The target was a grass (Poaceae) disease resistance R13L4/SHOC-2-like LRR domain-containing protein, possibly a single domain of it.

Target sequence: MPLDQLPESRHFPQGLRELRLFADAIQQDPMPILEKLPCLVVLWLQGYNGRTMVCSAQGFPRLQELRLSFLSVEEWRMEVEAMPRLSRLMIFDFFNMKKLPEGLLHLPSLKELELVRMYYLDSEDDITWKKLEGKGCKVGH

Starting nanobody, numbered sequentially along the chain: QVQLQESGGGLVQPGGSLRLSCAASGSISNVNGLGWYRQPPGKQREWVATILTQGGTFYADSVKGRFAISRDNAKNTVYLQMNDLKPEDTAVYYCNASFGPFESWGQGTQVTVSS

Computed backbone of the complex, before any changes:
């Protein structure tokens, strides 16, 4: 499916626990739709070509593992209390992000962050990365 | 498991064009992205462009509008069309195949932009 748009959240199976969405560089932020899925535990999202991505308070209520790859995201806004159960975040091939979003520090359950091929990020000098390590989050690359 | 072979490098004058090719073979069914990187003299390797298996393309700001990445799925070959070349484009160009944490590199092909 060439995916410029996703269906509304109610059109997904409401019991869906795992979703792998490999888009071909969609322009619409998928997170406002996907974050409403009440049972989603694992999400792998690939191919979003927008520069901004937003996760709302109470979004992704059961999400534990998030993998993001081949994204053009430069600004990832996370409201306080987004992704309350997210424990593992894996980020591969981000083309435009220069700094890790400070919102990662507000994720209460985050224990592991893996970063690979962050083309403009110096992950070892990033302030948010250092603060995550200081809080006991395992940060690898 | 994935083998990559670049070709098409050479010497070109400023304002000229070159087309690089990268033939991929081996265990390519797991590859999600194919791309080009370059290493200018005395500098670190830098990303140039990526094409996804399904055709989505991404470009470094320094080459947007001048370079075009494409692929021929029947030949498992990725191309980099380089137009309006500048001396700062001088580098060894490397093909890269990636899937999550895994990646493979070609041996590189030299591009020199000089009068």
């Amino acid at each position: 499916m060439p995916l410029d748009q996703l269906p509304e959240s109610r059109h997904f199976p409401q019991g869906l626990r795992e979703l792998r969405l490999f888009a071909d560089a969609i322009q619409q932020d998928p997170m406002p739709i996907l974050e409403k899925l009440p049972c989603l535990v694992v999400l792998w999202l690939q191919g979003y070509n927008g520069r901004t991505m937003v996760c709302s308070a109470q979004g992704f209520p059961r999400l534990q593992e998030l993998r993001l790859s081949f994204l053009s995201v430069e600004e990832w806004r996370m409201e306080v209390e987004a992704m309350p159960r997210l424990s593992r975040l894996m980020i591969f091939d981000f083309f435009n992000m220069k700094k890790l979003p400070e919102g990662l520090l507000h994720l209460p359950s985050l224990k592991e962050l893996e970063l690979v091929r962050m083309y403009y990020l110096d992950s070892e000098d990033d302030i948010t990365w250092k603060k995550l390590e200081g809080k006991g989050c395992k940060v690898g690359h | 498991q994935v083998q990559l072979q670049e070709s098409g490098g050479g010497l070109v004058q400023p304002g000229g064009s070159l087309r690089l090719s990268c033939a991929a073979s081996g265990s390519i069914s797991n590859v999600n992205g194919l791309g080009w990187y370059r290493q200018p003299p005395g500098k670190q390797r830098e990303w140039v462009a990526t094409i996804l298996t399904q055709g989505g393309t991404f470009y470094a700001d320094s080459v947007k509008g001048r370079f075009a990445i494409s692929r021929d799925n029947a030949k498992n070959t990725v191309y980099l069309q380089m137009n309006d070349l500048k001396p700062e484009d001088t580098a060894v160009y490397y093909c890269n195949a990636s899937f999550g944490p895994f990646e493979s590199w070609g041996q590189g092909t030299q591009v020199t932009v000089s009068s």

All structures and binding outcomes described here were predicted by computation, and none was measured.

## Mutant 1: F58Y and E103R

The predicted verdict on F58Y with E103R was greatly reduced binding. In the starting binder, F58 in CDR2 lay against target F95, and E103 in CDR3 formed a salt bridge with target R117. The mutant could not be placed reliably. Repulsion between arginines was a plausible cause, although neither substitution was tested alone.

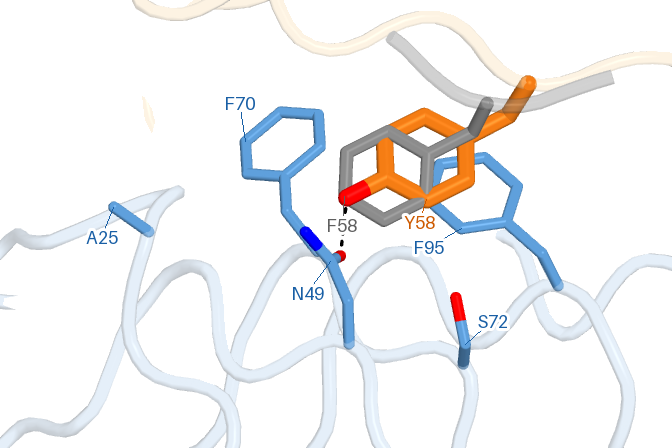
F58Y near target F70 and F95, with the old side chain gray, the new one orange and target residues blue. Here and below, any dashes link polar atoms that lie close in one sampled model; some don't hold up in repeat predictions, and the text doesn't count them.

## Mutant 2: N32K

The computed outcome of N32K was a loss of binding. N32 in CDR1 had rested on target F70. Lysine kept that contact, reached target Q46 and formed a salt bridge with target D24, but binder G56 lost its backbone hydrogen bond to D24. The new charge pair apparently did not repay the disturbance to CDR2.

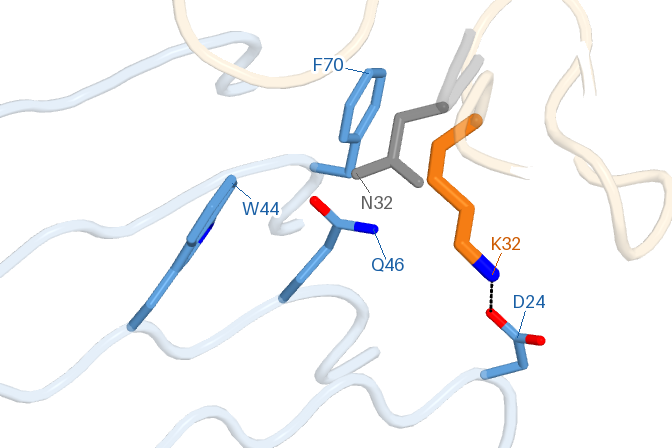
N32K with target D24, Q46 and F70.

## Mutant 3: L52A

With L52A, predicted binding held steady. Alanine at this CDR2 position still touched target F70, suggesting that leucine's bulk was dispensable at this stage. Framework residue Y37 lost its hydrogen bond and packing with target Y119 at no evident net cost. The starting design was retained.

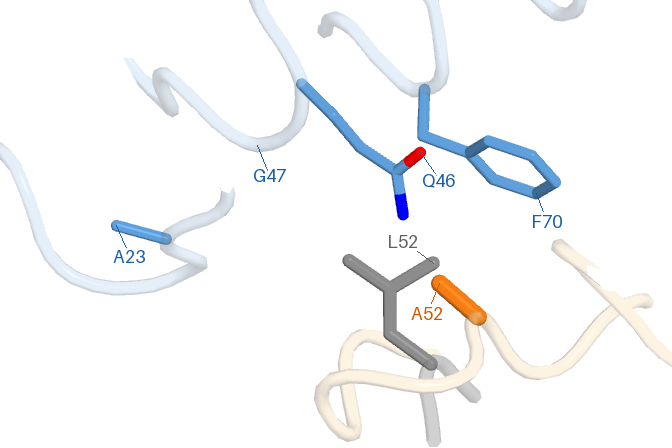
L52A with target G47 and F70.

## Mutant 4: L52K and S98Q

Predicted affinity declined with L52K and S98Q. K52 stayed against target F70 and added hydrogen bonds to its backbone and to target N49. In CDR3, Q98 turned serine's glancing contacts into packing against target F70 and R117, plus a hydrogen bond to Y119. However, binder Y37 and T50 lost aromatic packing and G56 lost its bond to target D24, which may have outweighed the gains.

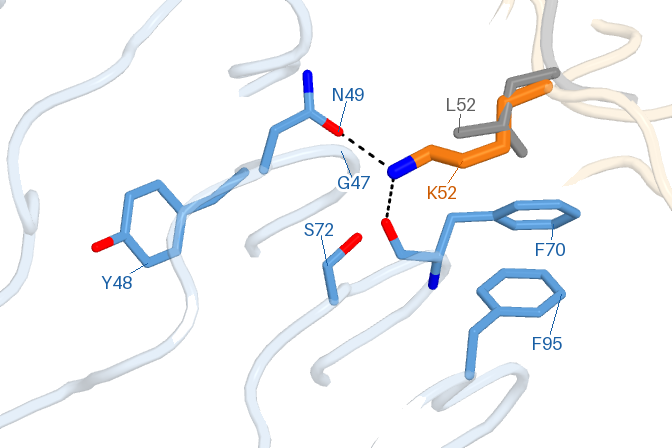
L52K with target N49 and F70, the old binder overlaid on the new pose.

## Mutant 5: N32I and F58G

Carrying N32I and F58G, the binder was predicted to bind far worse than the best design so far. The original residues had covered target F70 and F95, respectively. Glycine left no side chain to meet F95, a possible liability, but no dependable complex emerged to test that explanation.

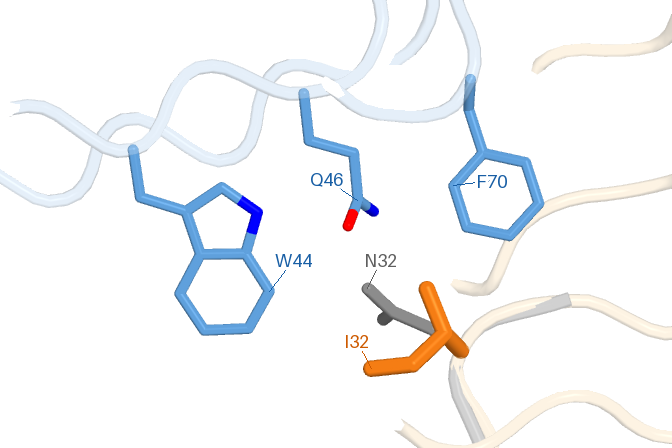
N32I near target Q46 and F70, the mutant overlaid on the earlier pose.

## Mutant 6: Q54Y and G55S

Modelling placed Q54Y with G55S below the best design so far. Y54 preserved glutamine's contact with target D24, reached M1 and P2, and hydrogen-bonded to the M1 backbone. S55 only grazed D24, where glycine had made a backbone hydrogen bond. Contacts with the target's chain end may have been poor compensation.

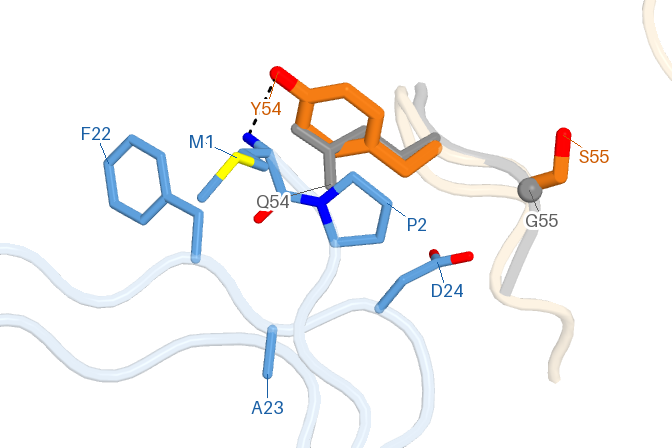
Q54Y and G55S with target M1, P2 and D24.

## Mutant 7: T50I and G100R

The predicted verdict on T50I with G100R was sharply reduced binding. T50 in CDR2 had touched target F70 and F95, while the backbone of G100 in CDR3 had bonded to target R117. No reliable arrangement was found for the mutant. Crowding at either site, or another positive charge beside R117, could have been responsible.

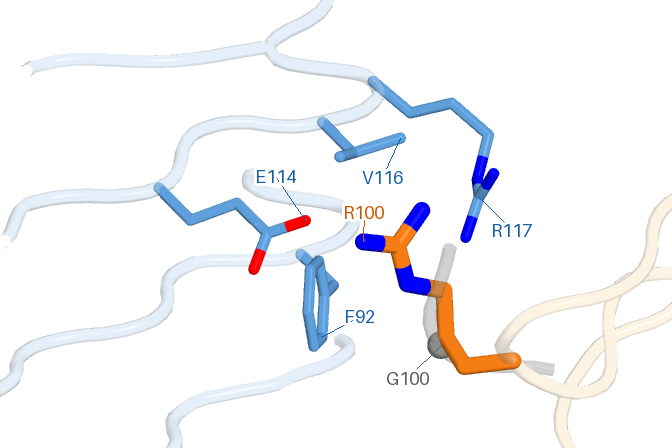
G100R near target E114 and R117, the mutant overlaid on the earlier pose.

## Mutant 8: P101Y

The computed outcome of P101Y was a gain in binding. Proline in CDR3 had contacted only target F92, whereas tyrosine spread across F92, E114 and V116. Its broad ring probably covered this strand surface more fully. Binder F58 also gained contacts with target A25, G47 and N49. This mutant became the best design so far.

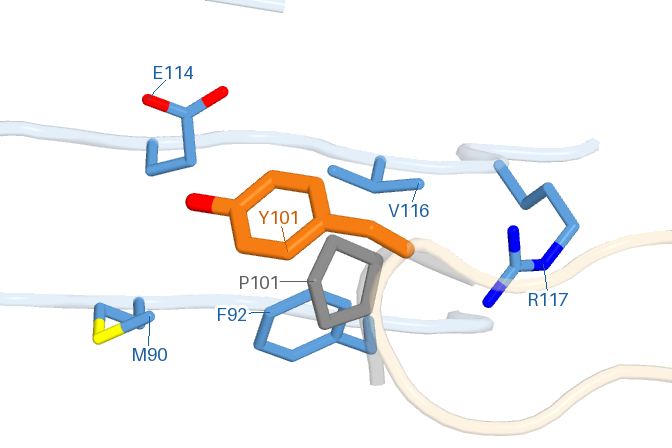
P101Y with target F92, E114 and V116.

## Mutant 9: L52F and F102W

With L52F and F102W, predicted binding weakened greatly. F52 extended beyond target F70 to D24, Q46 and G47. W102 in CDR3, like the phenylalanine before it, scarcely met target R117, and binder E103 lost its packing against that arginine. These contacts did not readily explain so large a decline.

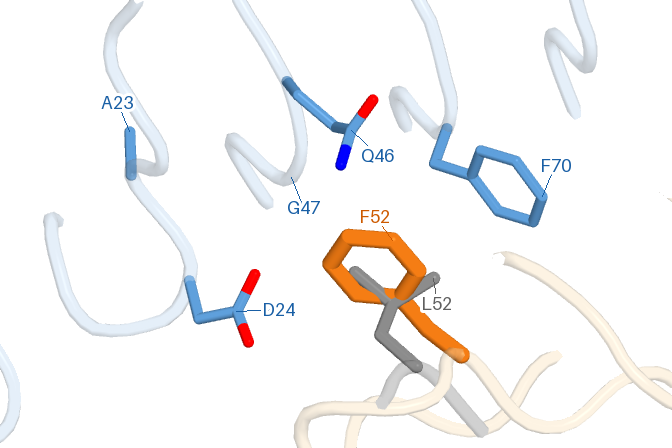
L52F with target D24, Q46, G47 and F70.

## Mutant 10: L52Q and Y101F

Predicted affinity fell steeply with L52Q and Y101F. The pair put a polar amide where leucine had met target F70 and removed the hydroxyl from the ring covering target F92, E114 and V116. The mutant's placement was uncertain, and the loss could not be assigned to either substitution.

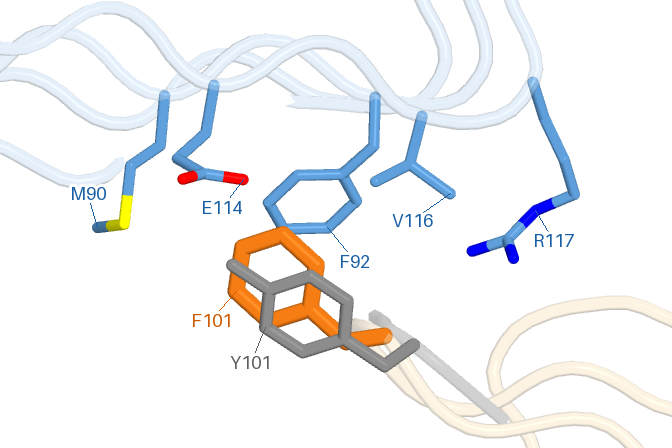
Y101F near target F92, E114 and V116.

## Mutant 11: F58M and S98T

Carrying F58M and S98T, the binder was predicted to bind better than the best design so far. M58 retained target N49, F70 and F95 while exchanging A25 and G47 for L71 and S72, perhaps because a flexible chain followed these loops more closely than a ring. T98 lay against target R117, as serine had. Binder L52 gained target D24 and A25, while W47 lost Y119 and T50 lost F70. Both substitutions were carried forward, their separate contributions unknown.

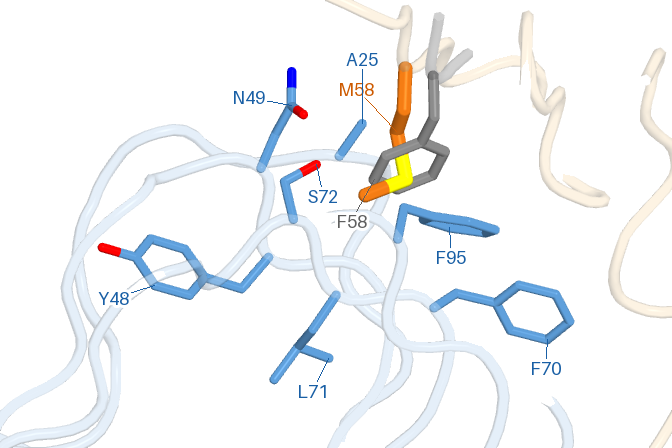
F58M with target N49, F70, L71, S72 and F95.

## Mutant 12: G33I and L52K

Modelling placed G33I with L52K far below the best design so far. I33 in CDR1 pressed against target F70, which glycine had only brushed. K52 traded leucine's packing with target A25 and F70 for G47 packing and hydrogen bonds to N49 and the G47 and F70 backbones. Binder N32, T50 and M58 each lost packing, suggesting that the pair unsettled its neighbours.

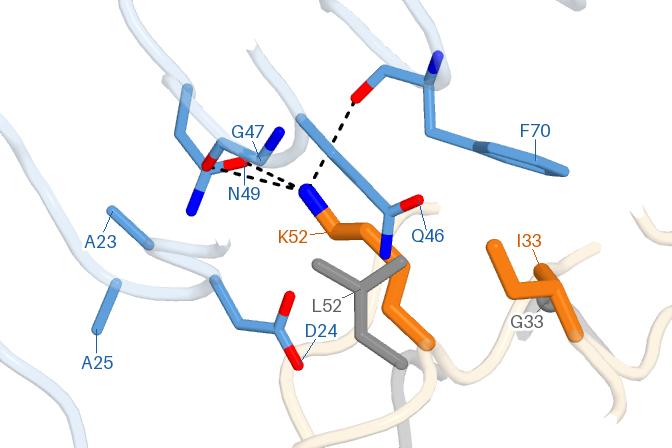
L52K and G33I with target G47, N49 and F70.

## Mutant 13: L52I and T57L

The predicted verdict on L52I with T57L was much weaker binding. Isoleucine kept target F70 but relinquished D24 and A25, and L57 in CDR2 remained as peripheral as threonine. Binder Q54 moved from target D24 to F22, while T50 regained F70. A looser hold on the D24 loop may have contributed.

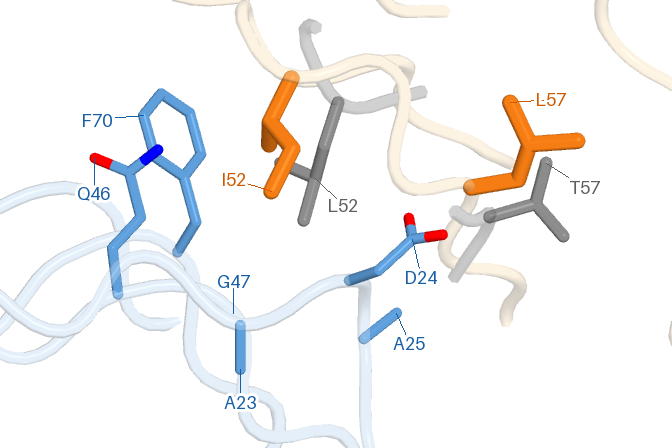
L52I and T57L with target D24, A25 and F70.

## Mutant 14: Y101R

The computed outcome of Y101R was a loss of binding. Arginine kept target F92, formed a salt bridge with E114 and bonded through its backbone to R117. It also gave up V116 and approached the positively charged target R88. Ring coverage apparently served this site better than charge pairing.

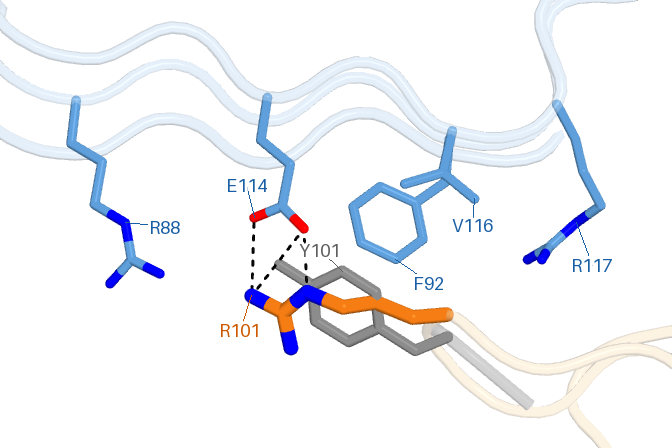
Y101R with target R88, F92, E114 and V116.

## Mutant 15: G33L and G55R

With G33L and G55R, predicted binding weakened. Both glycines had made only marginal contact. L33 met target F70 and D93, and R55 formed a salt bridge with target D4, but the whole binder shifted. Despite new contacts through its V31 and W47, its N32, Y37 and L52 lost target F70, Y119 and D24, respectively. The added bulk may have forced a poorer fit.

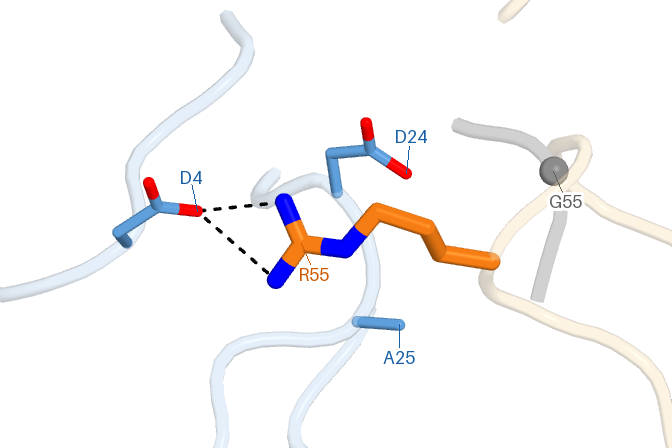
G55R with target D4 and D24, the old binder overlaid on the new pose.

## Mutant 16: N32E and N96W

Predicted affinity improved with N32E and N96W. E32 stayed on target F70 but dropped asparagine's hydrogen bond to Q46. In CDR3, N96 had scarcely reached target Y119, whereas tryptophan lay against D93 and F95, plausibly filling unused space. Binder W47, Y101 and E103 gained hydrogen bonds to target Y120, R117 and Y119, respectively, while Y37 lost its bond to Y119. The pair was carried forward, with neither substitution isolated as the cause.

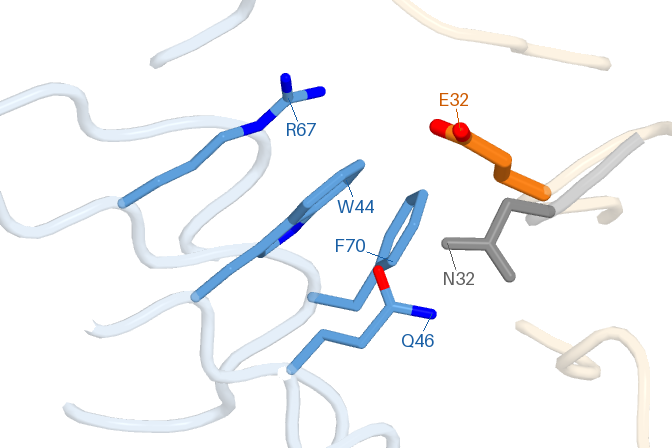
N32E with target Q46, R67 and F70.

## Mutant 17: Y101A

Carrying Y101A, the binder was predicted to bind worse than the best design so far. Alanine preserved the backbone bond to target R117 but lost tyrosine's packing with F92, E114 and V116 and its hydrogen bond to E114. A new salt bridge from binder E32 to target R67, and contact between W96 and target F70, evidently did not compensate.

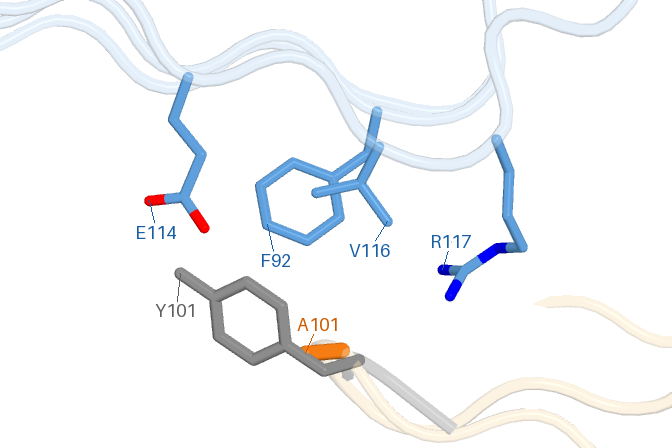
Y101A with target F92, E114, V116 and R117.

## Mutant 18: G56N

Modelling placed G56N far below the best design so far. Glycine had bonded through its backbone to target D24. Asparagine packed against D24 and hydrogen-bonded to N49 and the D24 and G47 backbones. Yet binder L52 lost D24, and framework residues E46 and W47 lost target Y120. Accommodating a side chain here probably disturbed the wider interface.

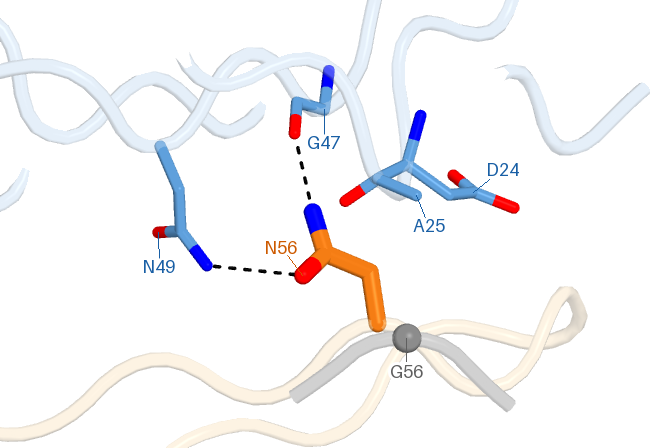
G56N with target D24, G47 and N49.

## What the predictions favored

The best design overall was mutant 16, which combined N32E, F58M, N96W, S98T and P101Y. It was predicted to bind far better than the starting nanobody, with a confidently modelled interface.

Final sequence: QVQLQESGGGLVQPGGSLRLSCAASGSISNVEGLGWYRQPPGKQREWVATILTQGGTMYADSVKGRFAISRDNAKNTVYLQMNDLKPEDTAVYYCWATFGYFESWGQGTQVTVSS

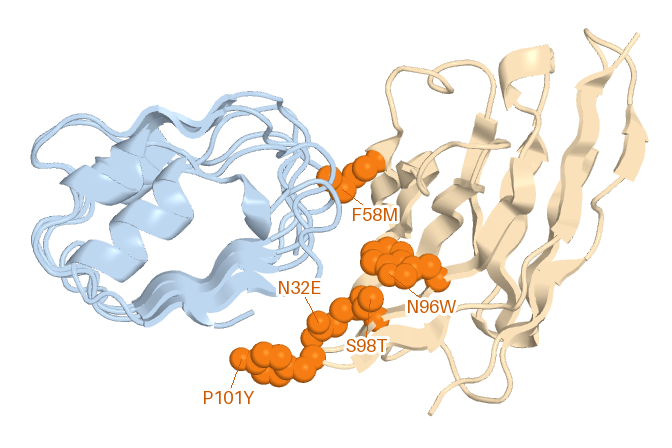
The final complex, with the target pale blue, the binder pale orange and side chains differing from the start as orange spheres.

The predictions favored nonpolar coverage of target F70 and F95, supplied by binder L52, M58 and W96 with support from W47 and T50. Methionine at 58 and tryptophan at 96 each arrived with a partner substitution, and alanine was tolerated at 52 in the starting design. The clearest preference was for tyrosine at binder position 101, spanning target F92, E114 and V116, where it surpassed proline, arginine and alanine.

Around this core, the favored design kept glycine at binder positions 56 and 100 for backbone bonds to target D24 and R117, acidic E103 beside R117 and Y119, and framework contacts with Y119 and Y120. The predictions argued against lysine at 32 and asparagine at 56 and, less decisively because the substitutions were paired, against bulk at 33 or 55 and lysine at 52. New salt bridges and hydrogen bonds repeatedly failed to improve predicted binding when established contacts were lost in exchange.